Substitutions in an antibody Fv against a DNA ligase BRCT domain

The target was the BRCT domain of DNA ligase from Chlamydia felis.

Target sequence: RASASCQGKTFVITGSLEKMTRSEAEASIRNCGGKVGSSVSKSINYLVVGKDPGSKLKKAQELQIPILNESDLLKILYPN

Starting Fv, numbered sequentially along each chain: VH: QVQLQESGAEVMKPGASVKISCKATGYTFTNYFIEWMKQRPGGGLEYIGEIYPPNGRTYYNEKFKGKATFTADTSSNTAYMQLSSLTSEDSAVYYCARGLILLDYWGQGTTLTVSS VL: DIELTQSPATLSVTPGDSVSLSCRASQSVNGFLHWYQQKSHEPPRLLIKYATMLASGIPSRFSGSGSGTDFTLSINSVETEDFGMYFCGQNSSKPPTFGGGTKLEIK

The two are predicted to dock like this:
């Protein structure tokens, strides 16, 4: 399930989201069993990439961290 | 072991409708979207749209609204795409694929030939 | 819709050559660019995900680079099984779109 994609997974958000505030996205991630981190490292599972992402996108690519756009995140958060 | 098995090739006349199936095995069908693509002769790929099987929620590329209709049957782990009002422009190979974040497994394709 | 332009359309090589295939997006796709391989009479196979990450089971002679709008798929020492079509695809924005493809063929 999409909730299994959240459970125990750490997300970092960069850039501005269009359909959710950052606070809403963070709350929704926590509601599906995920965690929200503040920095990109090998220990995180996903970088959520909004509009105008900064240096975190490049760092995620260098560390080969999977990235999600807001549409991907919504598929994970609201599959039902 | 993930597999998407599509229904067999179809030869149809203009104006008809056809229903293509995509049976999923080797994973939990209700955890993933089923996404549909069209590949015309010459190789170009187009995204048609997607369905989320547990609740039947769909998204259609504007180009295919009115042409394609998706359904899913969670009791048989099978997704369906119906194409209506067929024309020769609908002649193509149609793929289903499993998606949540990425399109990681694709069906073998269903060849549709529309001819008079 | 985001347009993906692949070049060249056809690339004729001898096994053992190293090659690069280009994909250019009409606007930034922020690394949401993936590469697919399609051999004759087969479905596409995911090759490179997120511009630079090798998909499961893909040989290390394949690599991807680029960000934003300009992306490259590289094949180091082409093998006979590598001949076929290569597509880039983006899912940065809806609808997802694909490039027109590059045919890699034997010289």
């Amino acid at each position: 399930r999409a909730s299994a994609s959240c459970q125990g997974k750490t997300f970092v958000i960069t850039g501005s989201l269009e359909k959710m505030t950052r606070s809403e996205a963070e709350a929704s991630i926590r509601n599906c069993g995920g965690k929200v981190g503040s920095s990109v490292s090998k220990s995180i599972n996903y970088l959520v990439v909004g509009k105008d992402p900064g240096s975190k996108l490049k760092k995620a690519q260098e560390l080969q961290i999977p990235i999600l756009n807001e549409s991907d995140l919504l598929k994970i958060l609201y599959p039902n | 072991q993930v597999q998407l098995q599509e229904s067999g090739a179809e030869v149809m006349k203009p104006g008809a409708s056809v229903k293509i199936s995509c049976k999923a095995t080797g994973y939990t069908f209700t955890n993933y979207f089923i996404e549909w693509m069209k590949q015309r002769p010459g190789g170009g790929l187009e995204y048609i749209g997607e369905i989320y099987p547990p609740n039947g929620r769909t998204y259609y590329n504007e180009k295919f609204k009115g042409k394609a209709t998706f359904t899913a049957d969670t009791s048989s782990n099978t997704a369906y795409m119906q194409l209506s009002s067929l024309t020769s422009e609908d002649s193509a190979v149609y793929y289903c694929a499993r998606g949540l974040i990425l399109l990681d497994y694709w069906g073998q394709g269903t060849t549709l030939t529309v001819s008079s | 819709d985001i347009e993906l332009t692949q070049s060249p359309a056809t690339l004729s090589v001898t096994p053992g050559d190293s090659v690069s295939l280009s994909c250019r997006a009409s606007q930034s796709v922020n690394g949401f660019l993936h590469w697919y391989q399609q051999k004759s009479h087969e479905p596409p196979r995911l090759l490179i995900k997120y511009a630079t990450m090798l998909a499961s089971g893909i040989p290390s002679r394949f690599s991807g680079s680029g960000s934003g709008t300009d992306f490259t798929l590289s094949i180091n020492s082409v093998e006979t099984e590598d001949f076929g079509m290569y597509f880039c695809g983006q899912n940065s924005s809806k609808p997802p779109t694909f490039g027109g493809g590059t045919k890699l063929e034997i010289k």

All structures and binding outcomes described here were computed, and none was measured.

1. The first design was light-chain M53L+K94R. M53, in CDR-L2, had rested against target Q64 and P66, while K94, in CDR-L3, had only grazed target S71. This variant was predicted to lose affinity relative to the starting Fv, which remained the parent. No reliable pose emerged, so its contacts were unknown. A branched leucine may have fitted the Q64 and P66 surface less well than a flexible methionine, but the arginine could also have been responsible.

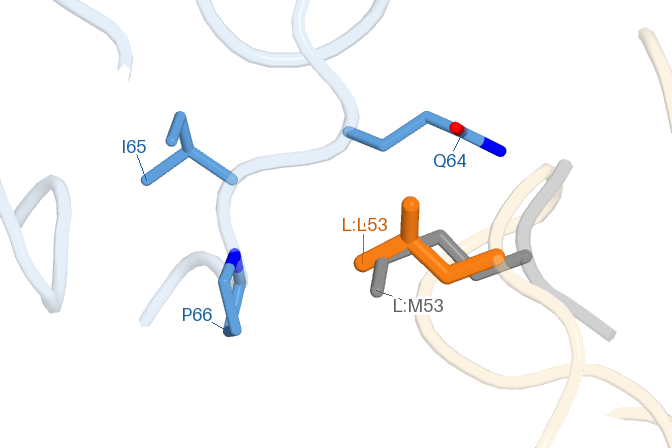
Light-chain M53L beside target Q64, I65 and P66, with the old side chain in gray, the new one in orange and target residues in blue. Each close-up shows one of several predicted models, with close polar atoms joined by dashes; the description keeps to bonds found in a majority of the models.

2. Light-chain Y50F removed a hydroxyl from CDR-L2. The tyrosine had lain against target P66 and I67 and hydrogen-bonded to the I67 backbone. The predicted verdict on binding was much worse, and the parent was kept. The model could not place this variant with confidence. Since phenylalanine retains the ring, the likely lesson was that a polar group able to meet the target backbone mattered here, and that ring packing alone was insufficient.

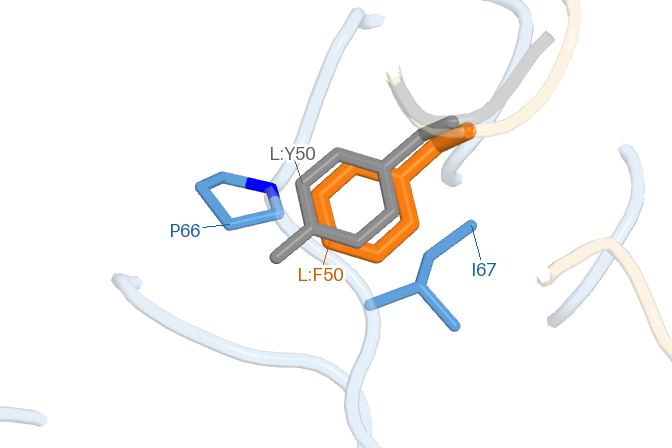
Light-chain Y50F with target P66 and I67.

3. This design combined heavy-chain I101F + light-chain Y50L. I101, in CDR-H3, had made hydrophobic contact with target L68 and I76, and Y50 had engaged target P66 and I67. The modelled complex was likely far looser than the parent's, so neither substitution was retained. Its geometry was uncertain. Leucine, like phenylalanine, offers no side-chain hydrogen bond at light-chain position 50, and the new heavy-chain ring may have crowded its site, but the two effects could not be separated.

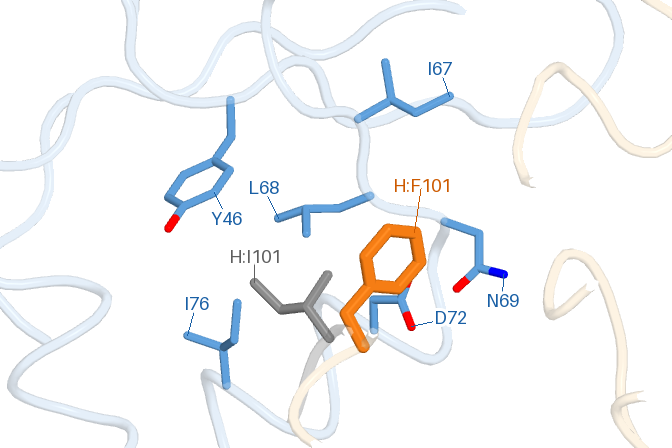
Heavy-chain I101F laid onto the parent's pose, among target Y46, L68, D72 and I76.

4. Next came heavy-chain F33V + light-chain N30D. F33, in CDR-H1, had leaned on target K75, and N30, in CDR-L1, had touched target V49 and L57. The model output was impaired binding, and the parent stayed. There was no dependable structure to inspect. Valine might have been too short to cover the lysine's aliphatic stem, and aspartate would have put a charge beside hydrophobic residues; either could have contributed.

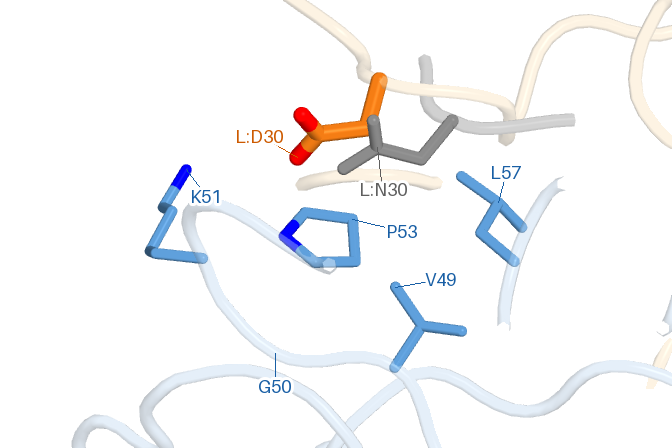
Light-chain N30D near target V49, P53 and L57.

5. Heavy-chain N31F+N55R altered the edge of the interface. N31, in CDR-H1, had made no consistent target contact, and N55, in CDR-H2, had just brushed target P79 and N80. The pair was predicted to weaken binding and was dropped. The variant did not settle into a trustworthy pose, and the sparse original contacts did not explain the loss.

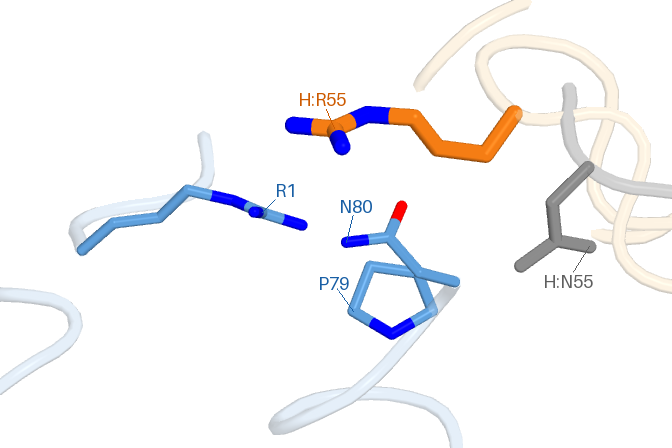
Heavy-chain N55R with target R1, P79 and N80.

6. Heavy-chain N31Q lengthened by one methylene an amide side chain that had no regular partner on the target. The variant was predicted to keep about the same affinity, so the parent was unchanged. Q31 made only glancing contact with target A4. A conservative substitution at such a peripheral position probably had little to add or disturb.

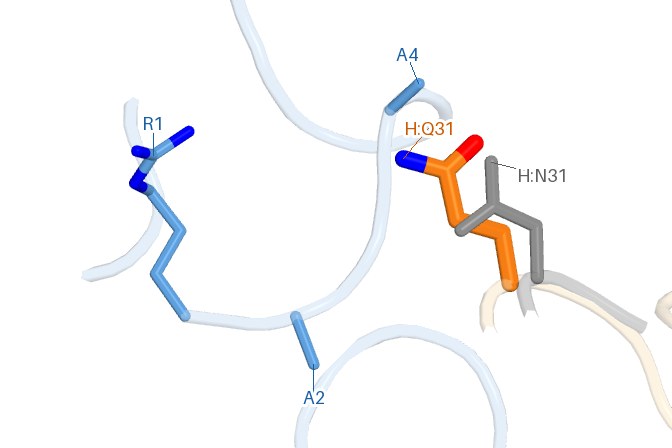
Heavy-chain N31Q near target R1, A2 and A4.

7. This design carried heavy-chain R57K + light-chain T52V. R57, in CDR-H2, had hydrogen-bonded to the backbone of target Y78, while T52, in CDR-L2, had used its own backbone to bond with target Q64. The computed verdict was improved binding, and the design became the parent. K57 had no persistent target contact. V52 kept the backbone bond and added packing against target Q61, and light-chain N30 picked up target P53. Valine has nearly threonine's shape, with a methyl in place of the hydroxyl, so it plausibly suited the aliphatic part of Q61. Neither substitution was tested alone, but the Y78 bond appeared dispensable in this combination.

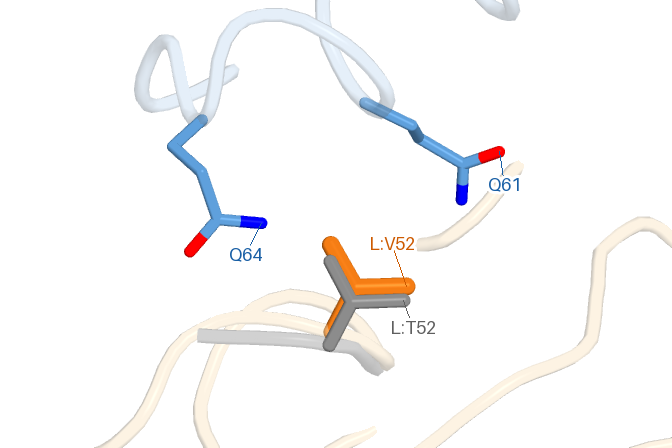
Light-chain T52V with target Q61 and Q64.

8. Light-chain K94L put a hydrophobic residue in place of the CDR-L3 lysine that had skimmed target S71. The predicted complex was likely much looser than with the parent, and the substitution was discarded. No convincing pose was found, and so faint a contact did not account for so large a loss. The lysine may have mattered for the loop's shape or polar surroundings, although that remained a guess.

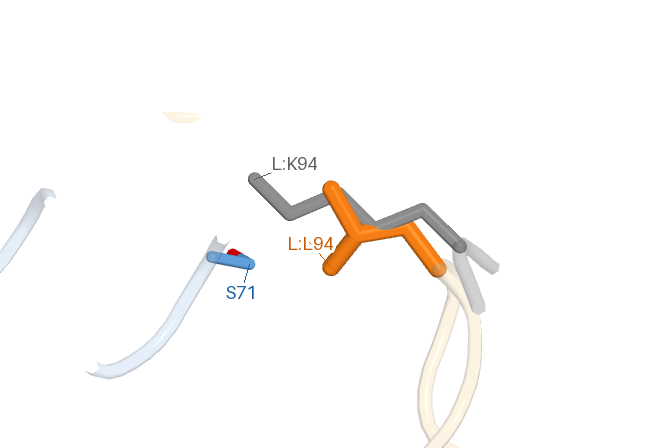
Light-chain K94L beside target S71.

9. Light-chain F32Y+S92N changed two residues that met target N69. F32, in CDR-L1, had nestled among target V49, I67, L68 and N69, and the backbone of S92, in CDR-L3, had hydrogen-bonded to N69. The model returned severely impaired binding, leaving the parent in place. New contacts could not be assigned reliably. A hydroxyl may have been hard to accommodate in the closely packed F32 site, or asparagine may have disturbed the loop that presented the backbone bond.

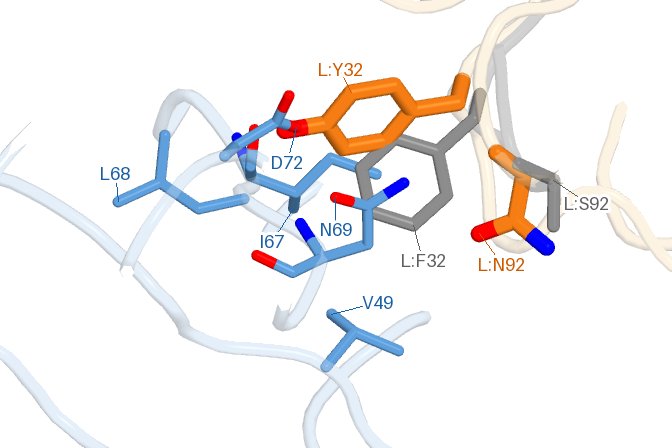
Light-chain F32Y+S92N laid onto the parent's pose, with target V49, I67, L68, N69 and D72.

10. Heavy-chain N55V + light-chain N30L exchanged two amides for aliphatic side chains. In the parent, N55 had sat against target N80, and N30 against target V49, P53 and L57. Together they were predicted to strengthen binding, and both were carried forward. V55 still met N80, L30 contacted P53 and L57 but no longer V49, and heavy-chain I101 gained contact with target Y46. Leucine seemed a natural match for a proline and leucine patch, since it can be buried without stripping water from an amide. The valine or the added CDR-H3 packing could also have supplied the gain.

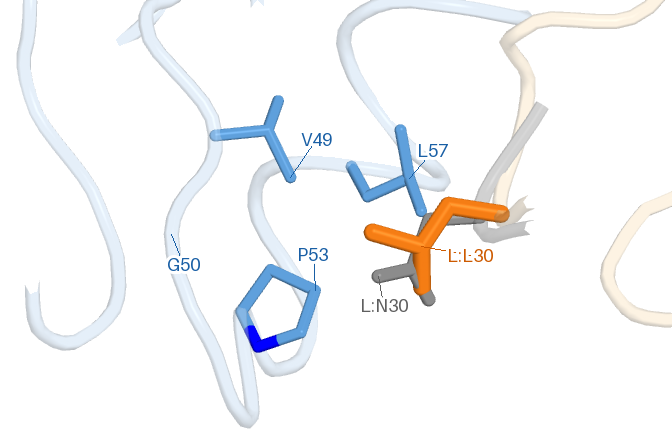
Light-chain N30L with target V49, G50, P53 and L57.

11. The next design was heavy-chain F33D + light-chain M53S. F33 had covered target K75, and M53 had lain across target Q64 and P66. The predicted binding verdict was far worse, so the parent was retained. D33 formed a salt bridge with K75, but heavy-chain E35 lost its own bridge to that lysine. S53 scarcely reached Q64, and heavy-chain I101 gave up target Y46 and I76 while gaining D72. The new charge pair apparently just displaced an existing one, while the design as a whole sacrificed nonpolar packing on both chains.

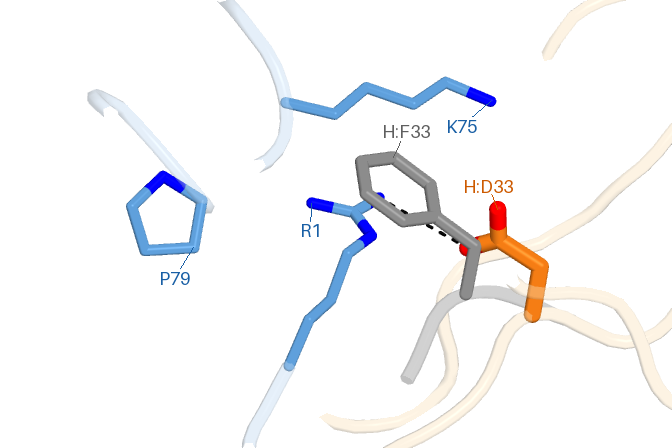
Heavy-chain F33D with target R1, K75 and P79.

12. Light-chain F32L+Y50H replaced two aromatic residues with smaller ones. F32 had contacted target V49, I67, L68 and N69. Y50 had rested on target P66 and I67, though in this parent it no longer showed its hydrogen bond. The computed complex was likely far looser than the parent's, and the pair was not kept. H50 retained the packing and bonded to the I67 backbone, whereas L32 lost V49, which light-chain L30 now touched. That pattern suggested an underfilled site at position 32, although a cost from histidine could not be excluded.

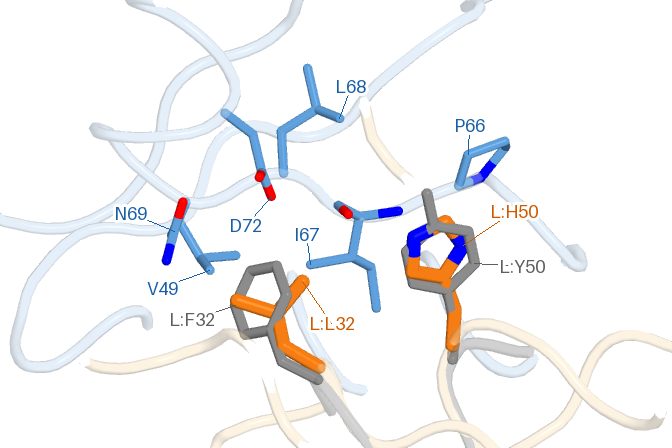
Light-chain F32L+Y50H among target V49, P66, I67, L68 and N69.

13. Light-chain L30S+A51P involved both CDR-L1 and CDR-L2. L30 had pressed against target P53 and L57, and A51 had made marginal contact with target Q61. The substitutions were predicted to weaken binding greatly, and the parent stood. The binding mode was left unresolved. Serine would have offered less nonpolar surface, while proline, which restricts the backbone, might have distorted the loop between the contacting residues at light-chain positions 50 and 52.

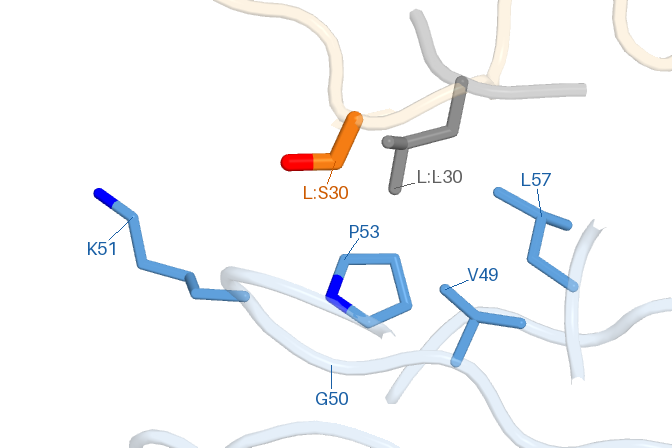
Light-chain L30S near target V49, P53 and L57.

14. Heavy-chain N31W + light-chain G31V added bulk to the first CDR of each chain. N31 had lacked a stable target contact, and G31 had lightly touched target L57, Q61 and I67. The model indicated heavily impaired binding, so neither was adopted. It gave no credible arrangement of the complex. The glycine may have left room for the target to approach, or allowed a backbone shape unfavorable to valine, but the tryptophan's share was unknown.

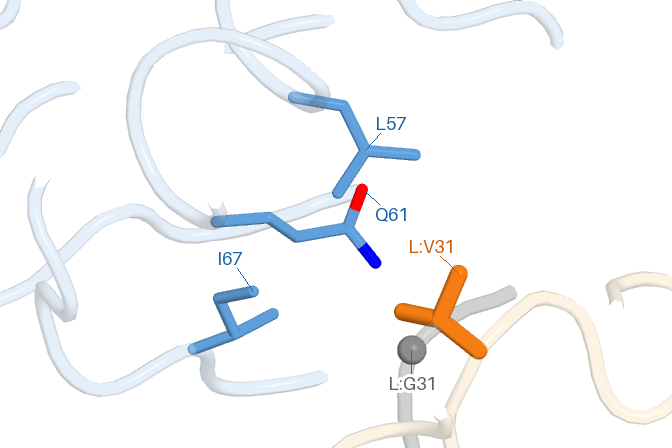
Light-chain G31V with target L57, Q61 and I67.

15. Light-chain Y50R+M53L changed two CDR-L2 residues around target P66. Y50 had also contacted target I67, and M53 target Q64. The pair was expected to weaken binding sharply, and the parent was again kept. The pose was too uncertain to read. A long, positively charged arginine may have suited this site poorly. M53L had now appeared in two designs with predicted losses, but never by itself.

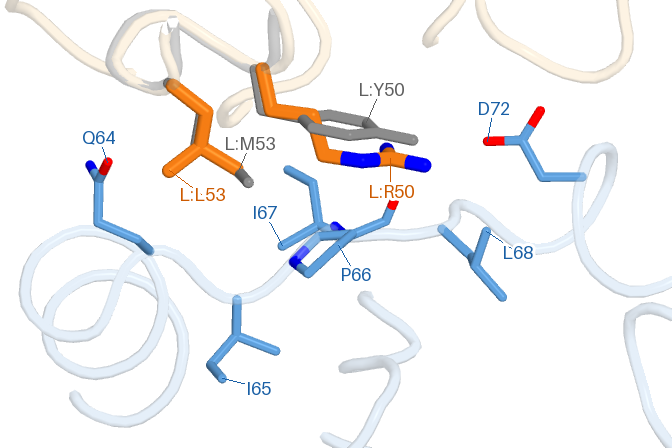
Light-chain Y50R+M53L laid onto the parent's pose, with target Q64, P66, I67 and D72.

16. Light-chain Y50D put a short, acidic side chain where the tyrosine ring had lain on target P66 and I67. The variant was predicted to gain affinity and became the parent. D50 hydrogen-bonded to the I67 backbone and still packed against that residue, though its P66 contact disappeared and light-chain L30 lost target L57. A carboxylate is a good acceptor for a backbone NH, so the restored bond probably outweighed the lost packing. This reading fitted the other substitutions here: phenylalanine, leucine and arginine side chains cannot accept such a bond, and histidine, which did bond to I67, was tested only alongside F32L.

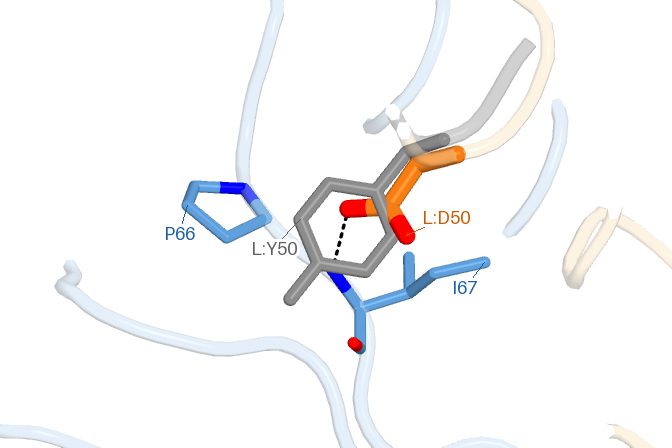
Light-chain Y50D with target P66 and I67.

The best design overall was design 16, carrying heavy-chain N55V+R57K and light-chain N30L+Y50D+T52V. It was predicted to bind far better than the starting Fv, with moderate confidence in the modelled interface.

Final sequence: VH: QVQLQESGAEVMKPGASVKISCKATGYTFTNYFIEWMKQRPGGGLEYIGEIYPPVGKTYYNEKFKGKATFTADTSSNTAYMQLSSLTSEDSAVYYCARGLILLDYWGQGTTLTVSS VL: DIELTQSPATLSVTPGDSVSLSCRASQSVLGFLHWYQQKSHEPPRLLIKDAVMLASGIPSRFSGSGSGTDFTLSINSVETEDFGMYFCGQNSSKPPTFGGGTKLEIK

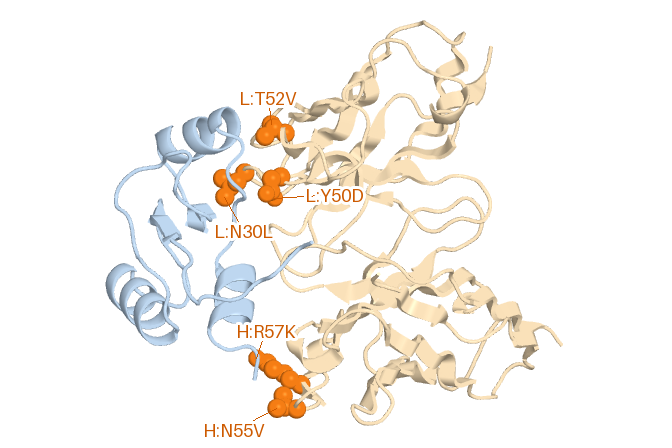
The whole final complex, with the target in pale blue, the binder in pale orange and the side chains that differ from the start as orange spheres.

The predictions favored a binder that met target I67, L68 and N69 with both close packing and hydrogen bonds. On the light chain, that meant phenylalanine at 32 and an acceptor for the I67 backbone at 50, where aspartate was the only substitution to improve predicted binding on its own. The backbones of light-chain N91 and S92 bonded to target N69. Around this center, the favored light-chain side chains were nonpolar: L30 against target P53, V52 against target Q61, and M53 across target Q64 and P66. Those preferences were less certain, because they came from paired substitutions.

On the heavy chain, the favored arrangement held target K75 between the acids E35 and E50 and the nonpolar F33 and L100. The aliphatic I101 met target Y46, L68 and I76, while heavy-chain Y52 and V55 covered the target's C-terminal end.

The predictions argued most directly against phenylalanine at light-chain 50 and leucine at light-chain 94. With the caution due to paired changes, they also disfavored leucine or arginine at light-chain 50, replacing light-chain F32 or M53, shrinking heavy-chain F33 even to offer another salt bridge, and putting aspartate or serine at light-chain 30. Light-chain G31 and A51 seemed best left as they were, despite how little of the target they touched.